Target, YxiS from Bacillales: MDNKSVEELIIKKYQDGEKTMIRLFVEWCRNHQLDPHMVYHLAYPEQEKNSILIEILEEIDQQDPLKIPDHTLLEVLQYFGNDELAFVVVDLIEKKSRRS

Starting nanobody (VHH): QLQLQESGPGLVKPSETLSLTCTVSGGPIFGRLNVLGWIRQPPGKGLEWIGHIDHSGSTNYNPSLENRVTISVDTSKNQFSLKLSSVTAADTAVYYCARGYRKRRDRDGVRWLYRGQGTLVTVSS

A model of the two together, with the target as the first chain:
Amino acid sequence: MDNKSVEELIIKKYQDGEKTMIRLFVEWCRNHQLDPHMVYHLAYPEQEKNSILIEILEEIDQQDPLKIPDHTLLEVLQYFGNDELAFVVVDLIEKKSRRS
Amino acid sequence: QLQLQESGPGLVKPSETLSLTCTVSGGPIFGRLNVLGWIRQPPGKGLEWIGHIDHSGSTNYNPSLENRVTISVDTSKNQFSLKLSSVTAADTAVYYCARGYRKRRDRDGVRWLYRGQGTLVTVSS
Repeated sequence: MDNKSVEELIIKKYQDGEKTMIRLFVEWCRNHQLDPHMVYHLAYPEQEKNSILIEILEEIDQQDPLKIPDHTLLEVLQYFGNDELAFVVVDLIEKKSRRS
Repeated sequence: QLQLQESGPGLVKPSETLSLTCTVSGGPIFGRLNVLGWIRQPPGKGLEWIGHIDHSGSTNYNPSLENRVTISVDTSKNQFSLKLSSVTAADTAVYYCARGYRKRRDRDGVRWLYRGQGTLVTVSS
């Protein structure tokens, strides 16, 4: 489970594709006490559950969450062209900032 | 932690050009969905949108100011700027730079998530 620092793993996987992007997304959701399946569904309501998302959640069971800054997630989502998920994430960030 | 900081002269003479720079730190200045903008608040009044610029260089300015406004970006310095020409006392305000994300439909505007602390610019002889 914990082979190297989660940070190092994410950097290595950043360029490798969709799985790395989904892992950053899941970690971000954990940082904000959000259910990744629910957030993903808001962006893609007509898709069935994402199998990569399920796989990532089974792998990230007992580790302390890696802190993912909002802008880091948004940059990665934009890089991979995942605009619908980026729009949902921005909406969620805005709602939290209005309370303060 | 992405941060924005305004810089520039706090005092500008009437008829001259107000020039401000915003430095972005803690992350890159642009992504494809990002928008960089300027807003101001005159004393005792509400916020007024000045304009914004996107990653392609496309600008959108407040129609009441558009003849006097230029917004530009220097990506090599992670900075963007505001120039407002031919200023008068009515342009005295706290000026804020901002970074946001476009909404799904362009006509819906921008979600402004990051804002600088603001800098007072006084137009006075």

The site was a helical surface of YxiS, where hydrophobic L74, F87, V90 and I93 lay among polar H71 and Q78 and several acidic residues. In the starting design, the binder's CDR1 ran past target H71, E75, Q78 and D83 to F87, while CDR3 covered L74 and the stretch from E84 to E94. Framework residue L2 also rested on target H71.

Every structure and effect described here came from computational prediction, and none was measured. Each candidate was compared with the parent, the best design up to that point. Swaps always refer to the binder, and numbering runs sequentially along each chain rather than by an antibody scheme.

The first candidate combined R32K and L33V in CDR1 with Y101H in CDR3. R32 had formed a salt bridge with target D83 and hydrogen bonds with Q78. L33 had bonded to target Q78 through its backbone and lain against Q78, D83 and F87, while Y101 had rested on target L74 and V90. Predicted binding was greatly impaired, and no reliable pose emerged. Each swap kept some of the original chemistry in a smaller side chain, so lost reach may have mattered, but their effects could not be separated.

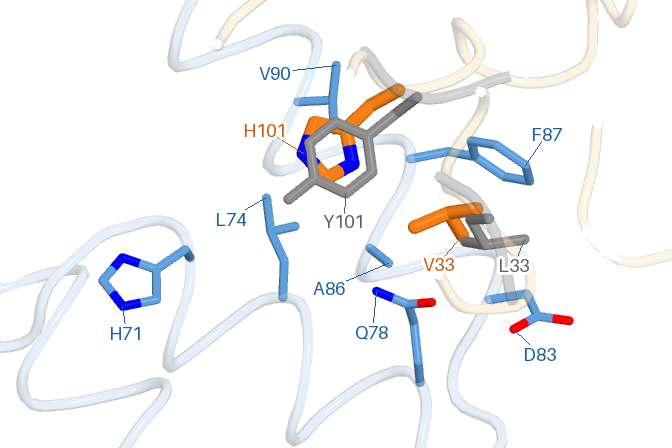
L33V and Y101H near target L74, Q78, F87 and V90, with old side chains gray, new ones orange and target residues blue. The close-ups each come from a single predicted structure, whose polar contacts are dashed; the text counts only contacts that most of the models share.

Y101N alone replaced the aromatic ring that had covered target L74 and V90. It was predicted to impair binding severely. The binder could no longer be placed with confidence, probably because a short, polar amide is a poor substitute for a broad ring on a hydrophobic patch.

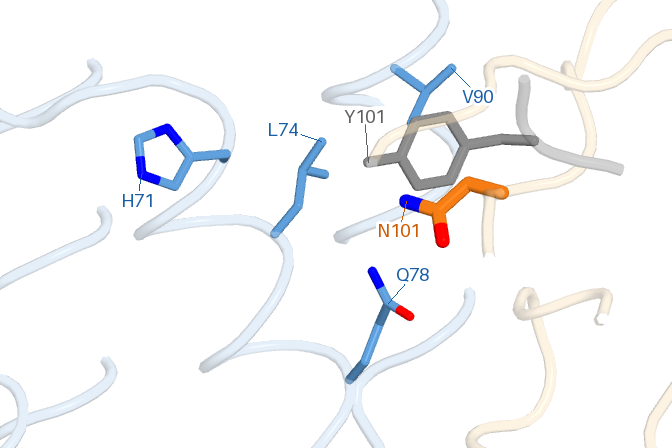
Y101N beside target H71, L74, Q78 and V90.

R32N, L33N and R111N put asparagine at three interface positions. The CDR1 pair had held target Q78, D83 and F87, and R111 in CDR3 had lain along target V90, D91 and E94, forming salt bridges with both acids. Modelled binding was heavily impaired. There was no dependable pose to inspect, though removing two positive charges and a hydrophobic side chain together plausibly cost both charge pairing and packing.

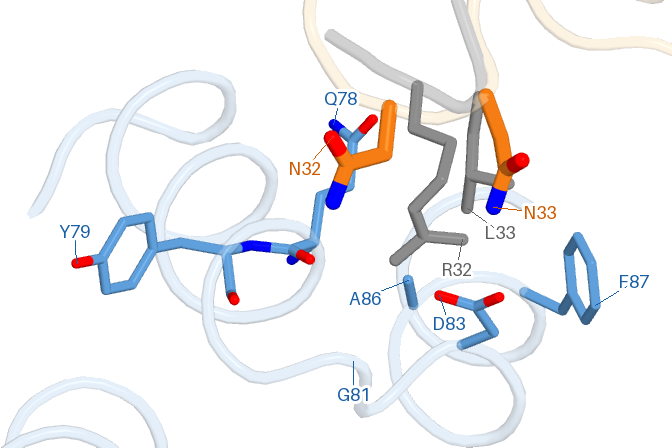
R32N and L33N laid onto the parent's pose, near target Q78, D83, A86 and F87.

R32L changed only the arginine that had paired with target D83 and bonded to Q78. This was enough to impair predicted binding sharply and leave the pose uncertain. Leucine retains the backbone groups but has no charge or side-chain hydrogen bond donor, which suggests that the arginine's guanidinium group was an important anchor.

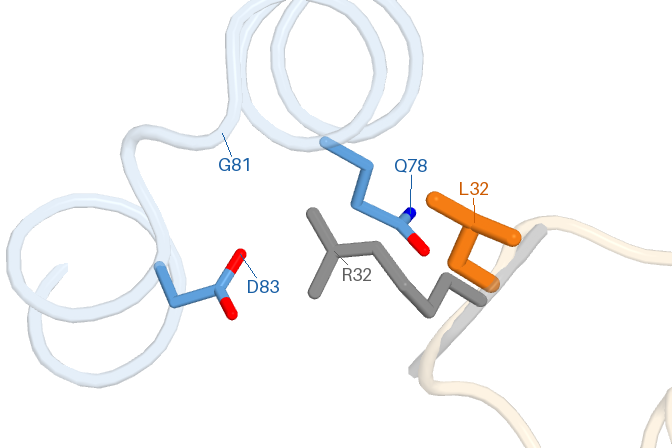
R32L superimposed on the parent's pose, with target Q78, G81 and D83.

The next candidate carried P28T, G31K and L113I. In CDR1, P28 had leaned on target E75 and G31 had only grazed target Q78. In CDR3, L113 had touched target V90, I93 and E94. The set was predicted to impair binding, and it gave no trustworthy pose. The contacts did not reveal which swap was responsible, and the starting design remained the parent.

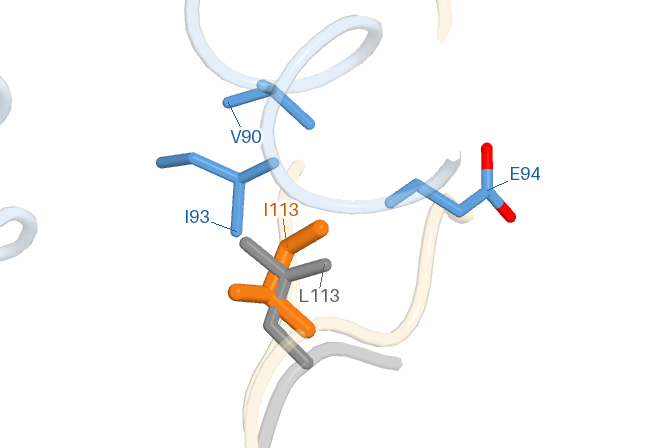
L113I next to target V90, I93 and E94.

P28N replaced the proline that had sat against target E75. It was predicted to improve binding and was carried forward. N28 kept that contact and added a hydrogen bond to E75, a likely source of the gain, since asparagine can donate hydrogen bonds and proline cannot. Elsewhere, binder L33 reached target A86, binder N34 bonded to target Q78, and binder Y114 met target H71. Binder L113 lost its contact with target E94.

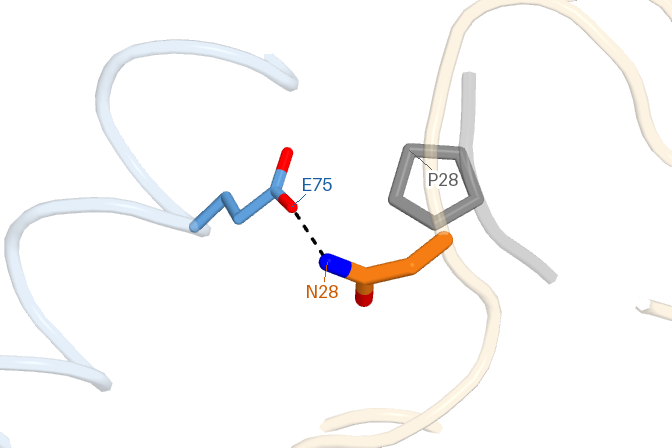
P28N alongside target E75.

R111L exchanged an arginine that, in this parent, lay against target V90 and E94 without the salt bridges seen at the start. Computed binding improved, so the parent now held both P28N and R111L. L111 retained the two contacts and added target I93. The arginine had apparently been serving mainly as a packing surface, a job for which leucine was better suited beside two hydrophobic target residues.

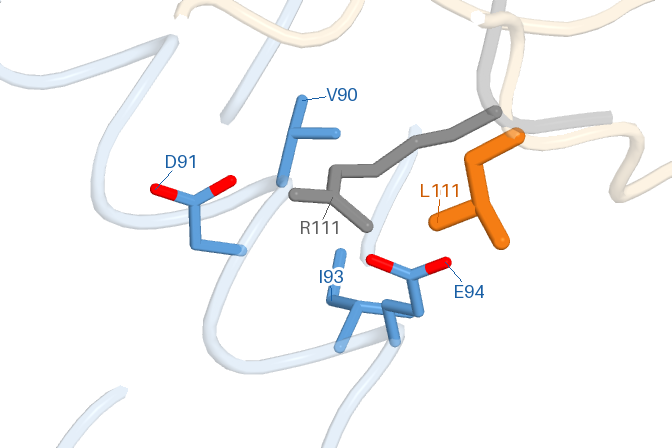
R111L among target V90, D91, I93 and E94.

R32L, L33K and L111W came together. R32 had supplied the salt bridge to target D83, L33 had nestled among target Q78, D83, A86 and F87, and L111 had covered target V90, I93 and E94. The prediction was a large impairment of binding, with no settled pose. R32L had already been damaging alone, so any further cost of a charge at 33 or a bulky ring at 111 was unknown.

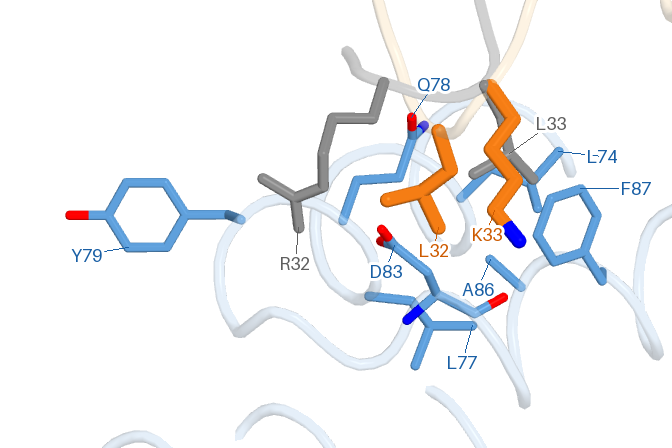
L33K and R32L overlaid on the parent's pose, near target Q78, D83, A86 and F87.

Another candidate joined R32L to R105N and L113W. R32 had engaged target Q78 and D83, R105 in CDR3 had made no lasting contact, and L113 had by now touched only target I93. Binding was predicted to be strongly impaired. L32 lay on target D83 and F87 without the arginine's polar bonds, and neither N105 nor W113 held the target steadily. Binder R99 and Y101 picked up target E75, while binder N28 lost its hydrogen bond to it and binder L2 and G26 left target H71. The missing R32 anchor probably contributed.

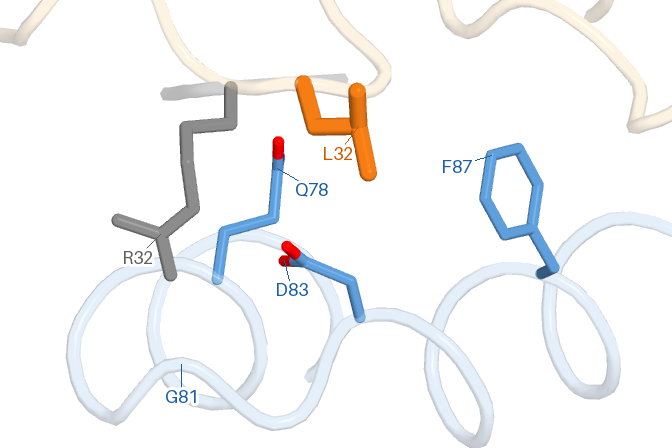
R32L with target Q78, G81, D83 and F87.

Y101N was then made in the current parent, again taking away the ring that lay on target L74 and V90. It greatly impaired predicted binding, and the pose was unresolved. The gains at binder positions 28 and 111 evidently could not make up for the lost ring.

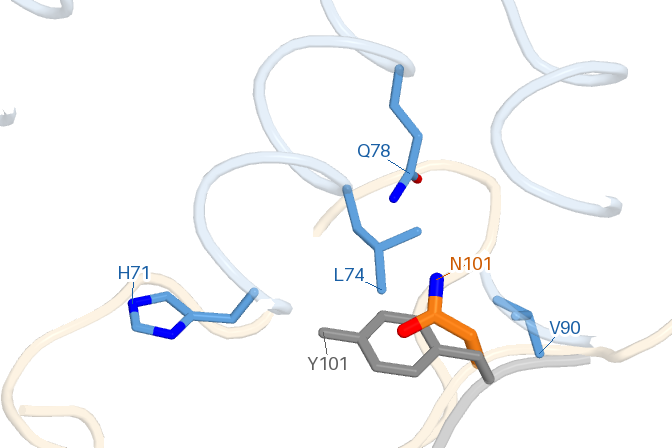
Y101N near target H71, L74, Q78 and V90.

N28L removed the amide that had touched and hydrogen bonded to target E75. Predicted binding was about the same, and the parent kept N28. L28 bonded to E75 through its backbone, and binder R99 gained a salt bridge with the same residue. The earlier benefit of P28N may therefore have owed more to replacing proline, which lacks a backbone NH, than to asparagine in particular.

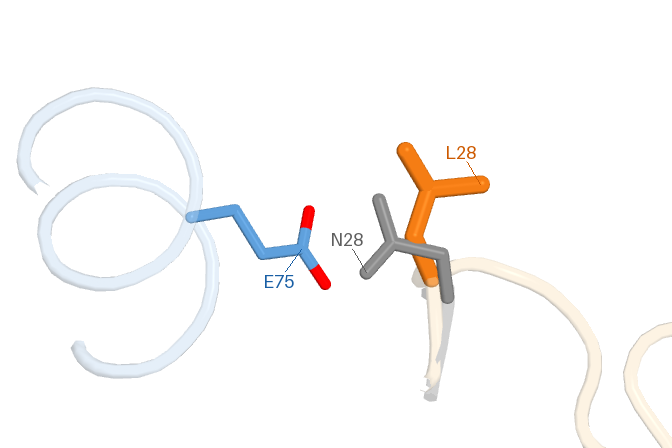
N28L beside target E75.

R32L, L33Q and R104I altered both contacting loops. R32 and L33 had gripped the target from Q78 to F87, and R104 in CDR3 had paired with target E84 while resting on F87. Together the swaps were predicted to impair binding severely. No convincing pose remained, consistent with losing the positive partners of the adjacent target acids D83 and E84, although R32L alone might have accounted for it.

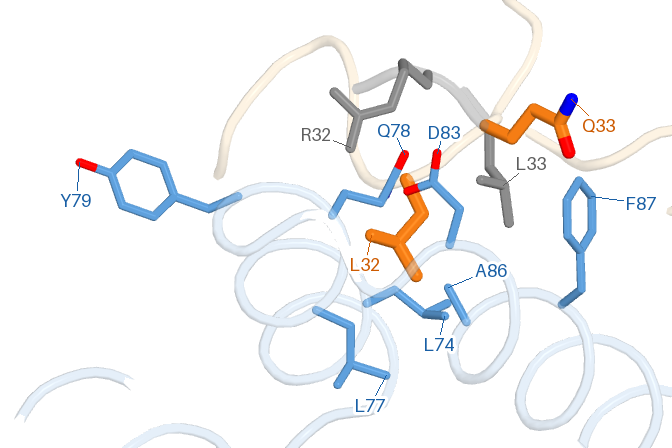
R32L and L33Q placed on the parent's pose, near target Q78, D83, A86 and F87.

Y101T substituted threonine for the tyrosine over target L74 and V90. Modelled binding was again heavily impaired, and the binder had no well-defined placement. Threonine has a hydroxyl but little of tyrosine's reach or flat surface, so this result, like those for asparagine, pointed to the ring as the useful feature.

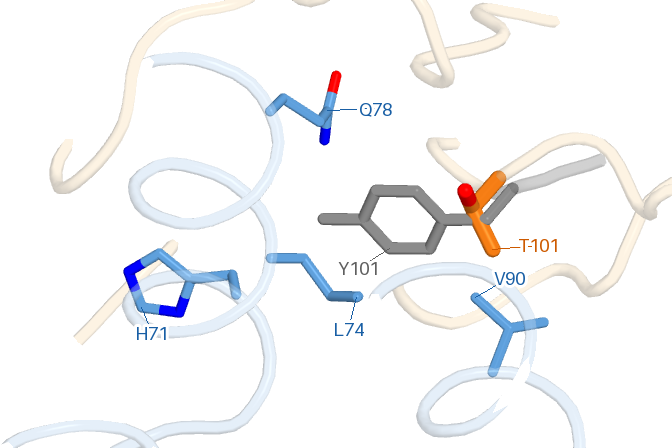
Y101T with target H71, L74, Q78 and V90.

L113Q put a polar side chain in place of the leucine touching target I93. It left predicted binding essentially unchanged and was not kept at this stage. Q113 formed a hydrogen bond with target D70 instead, apparently an even trade for one small hydrophobic contact.

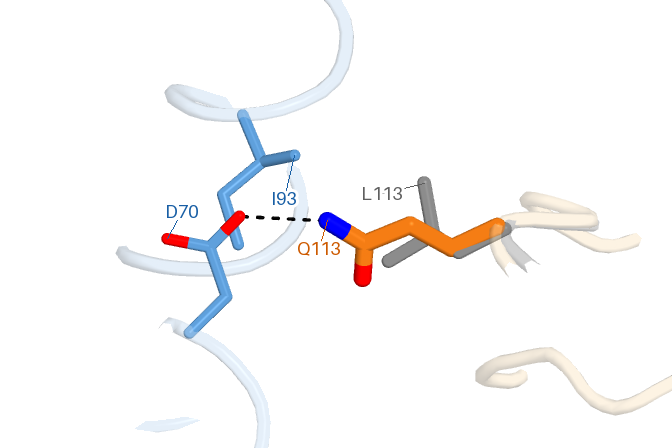
L113Q near target D70 and I93.

Y101W, R104K and L111F all lay in CDR3. Y101 had covered target L74 and V90, R104 had met target E84 and F87, and L111 had rested on target V90, I93 and E94. Computed binding stayed level, so the parent was retained. K104 and F111 reproduced the old contacts, and W101 added target E75 and Q78. Binder R99 gained a salt bridge to E75, but binder N28 lost its hydrogen bond there, and binder L2 and G26 came away from target H71. Preserving each side chain's chemical class probably made the set tolerable.

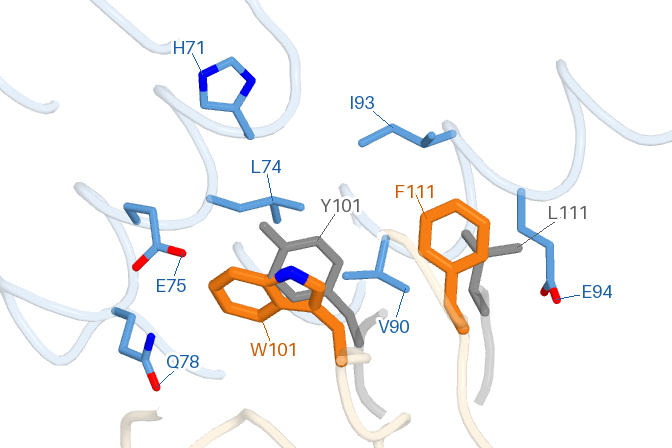
Y101W and L111F among target L74, E75, Q78, V90, I93 and E94.

Y101W by itself enlarged the ring that had sat on target L74 and V90. No appreciable change in binding was predicted, and the parent stood. W101 touched target L74, E75 and Q78 but not V90, with the same gains and losses around H71 and E75 as in the previous candidate. The larger ring seemed to make new contacts at the expense of its neighbours.

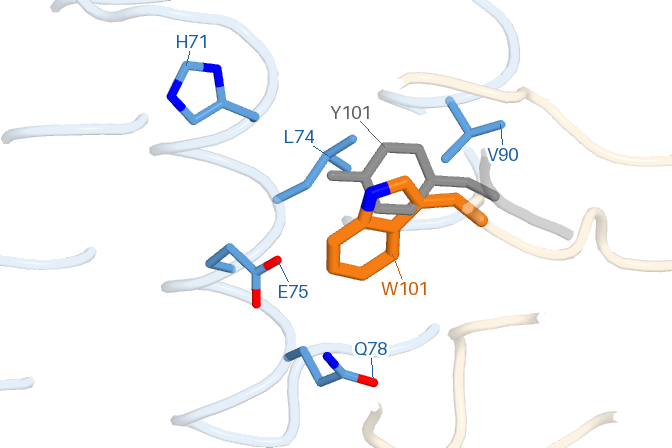
Y101W beside target H71, L74, E75, Q78 and V90.

G31L, Y101N and R104K were combined next. G31 had brushed target Q78, Y101 had lain over target L74 and V90, and R104 had contacted target E84 and F87. Predicted binding was sharply impaired, with no credible pose. Y101N had done as much alone and was the likeliest cause, so the candidate said little about the other two swaps.

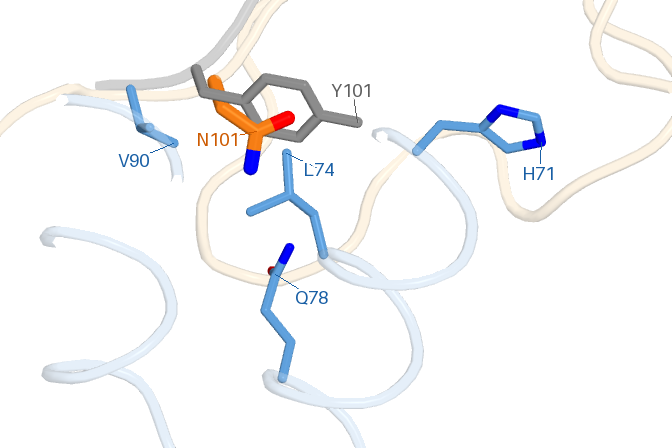
Y101N among target H71, L74, Q78 and V90.

R99K, Y101W and L113Q formed another CDR3 set. In the parent, R99 had lacked a stable target contact, Y101 had covered target L74 and V90, and L113 had touched target I93. The combination was predicted to improve binding, and all three swaps entered the parent. W101 spanned target H71, L74 and V90, Q113 bonded to target D70, and K99 made no persistent contact. Binder N28 and N34 lost their side-chain hydrogen bonds to target E75 and Q78, respectively, but binder L2 and G26 stayed on target H71.

Y101W and L113Q had each been neutral alone, and R99K was never isolated, so no single swap could take the credit. One possibility is that without R99 drawing toward target E75, the tryptophan could settle in without displacing the contacts at H71.

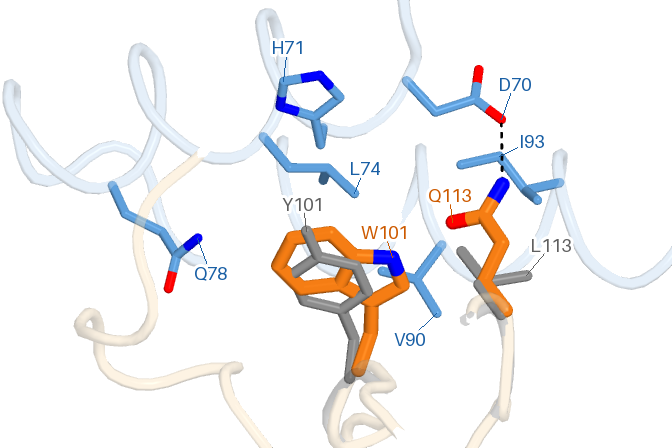
Y101W and L113Q with target D70, H71, L74, Q78, V90 and I93.

R102V shortened a CDR3 arginine that had lain against target F87. It was predicted to impair binding greatly and was not kept. V102 still touched F87, but binder W101 spread onto target E75 and Q78, binder L2 and G26 lost target H71, and binder N28 lost its backbone bond to target E75. The local contact did not explain the result. R102 may have supported the shape of CDR3, or the β-branched valine may have distorted it.

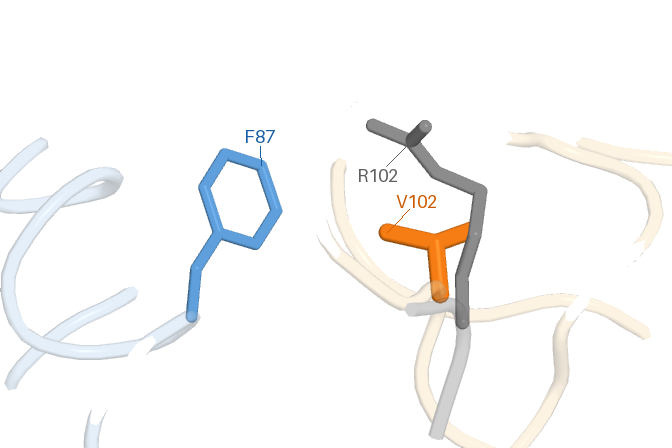
R102V next to target F87.

The best design overall carried P28N, R99K, Y101W, R111L and L113Q. Its predicted binding was greatly improved over the start, and its interface was modelled with confidence.

Final nanobody: QLQLQESGPGLVKPSETLSLTCTVSGGNIFGRLNVLGWIRQPPGKGLEWIGHIDHSGSTNYNPSLENRVTISVDTSKNQFSLKLSSVTAADTAVYYCAKGWRKRRDRDGVLWQYRGQGTLVTVSS

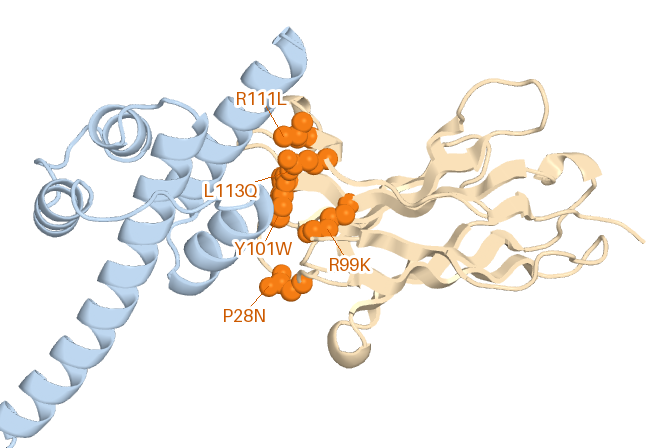
The final complex, with YxiS pale blue, the nanobody pale orange and the side chains that differ from the start as orange spheres.

Against YxiS, the predictions favored a binder that covered the hydrophobic residues and met the surrounding acids with positive charges or hydrogen bond donors. The clearest preferences were arginine at binder position 32, facing target D83 and Q78, and a large aromatic ring, tyrosine or tryptophan, at 101 over target L74 and V90. Arginine was strongly preferred to valine at 102, beside target F87. At 111, leucine suited target V90 and I93 better than arginine, and phenylalanine was tolerated in one combination.

Leucine at 33 against target A86 and F87, and a positive residue at 104 against target E84, were present in every well-ranked design, though neither position was varied alone. There was more freedom at 28, where asparagine or leucine could bond to target E75, and at 113, where leucine could touch target I93 or glutamine could reach target D70. The predictions argued against removing the charge at 32, putting a small polar residue at 101, placing valine at 102 or keeping proline at 28.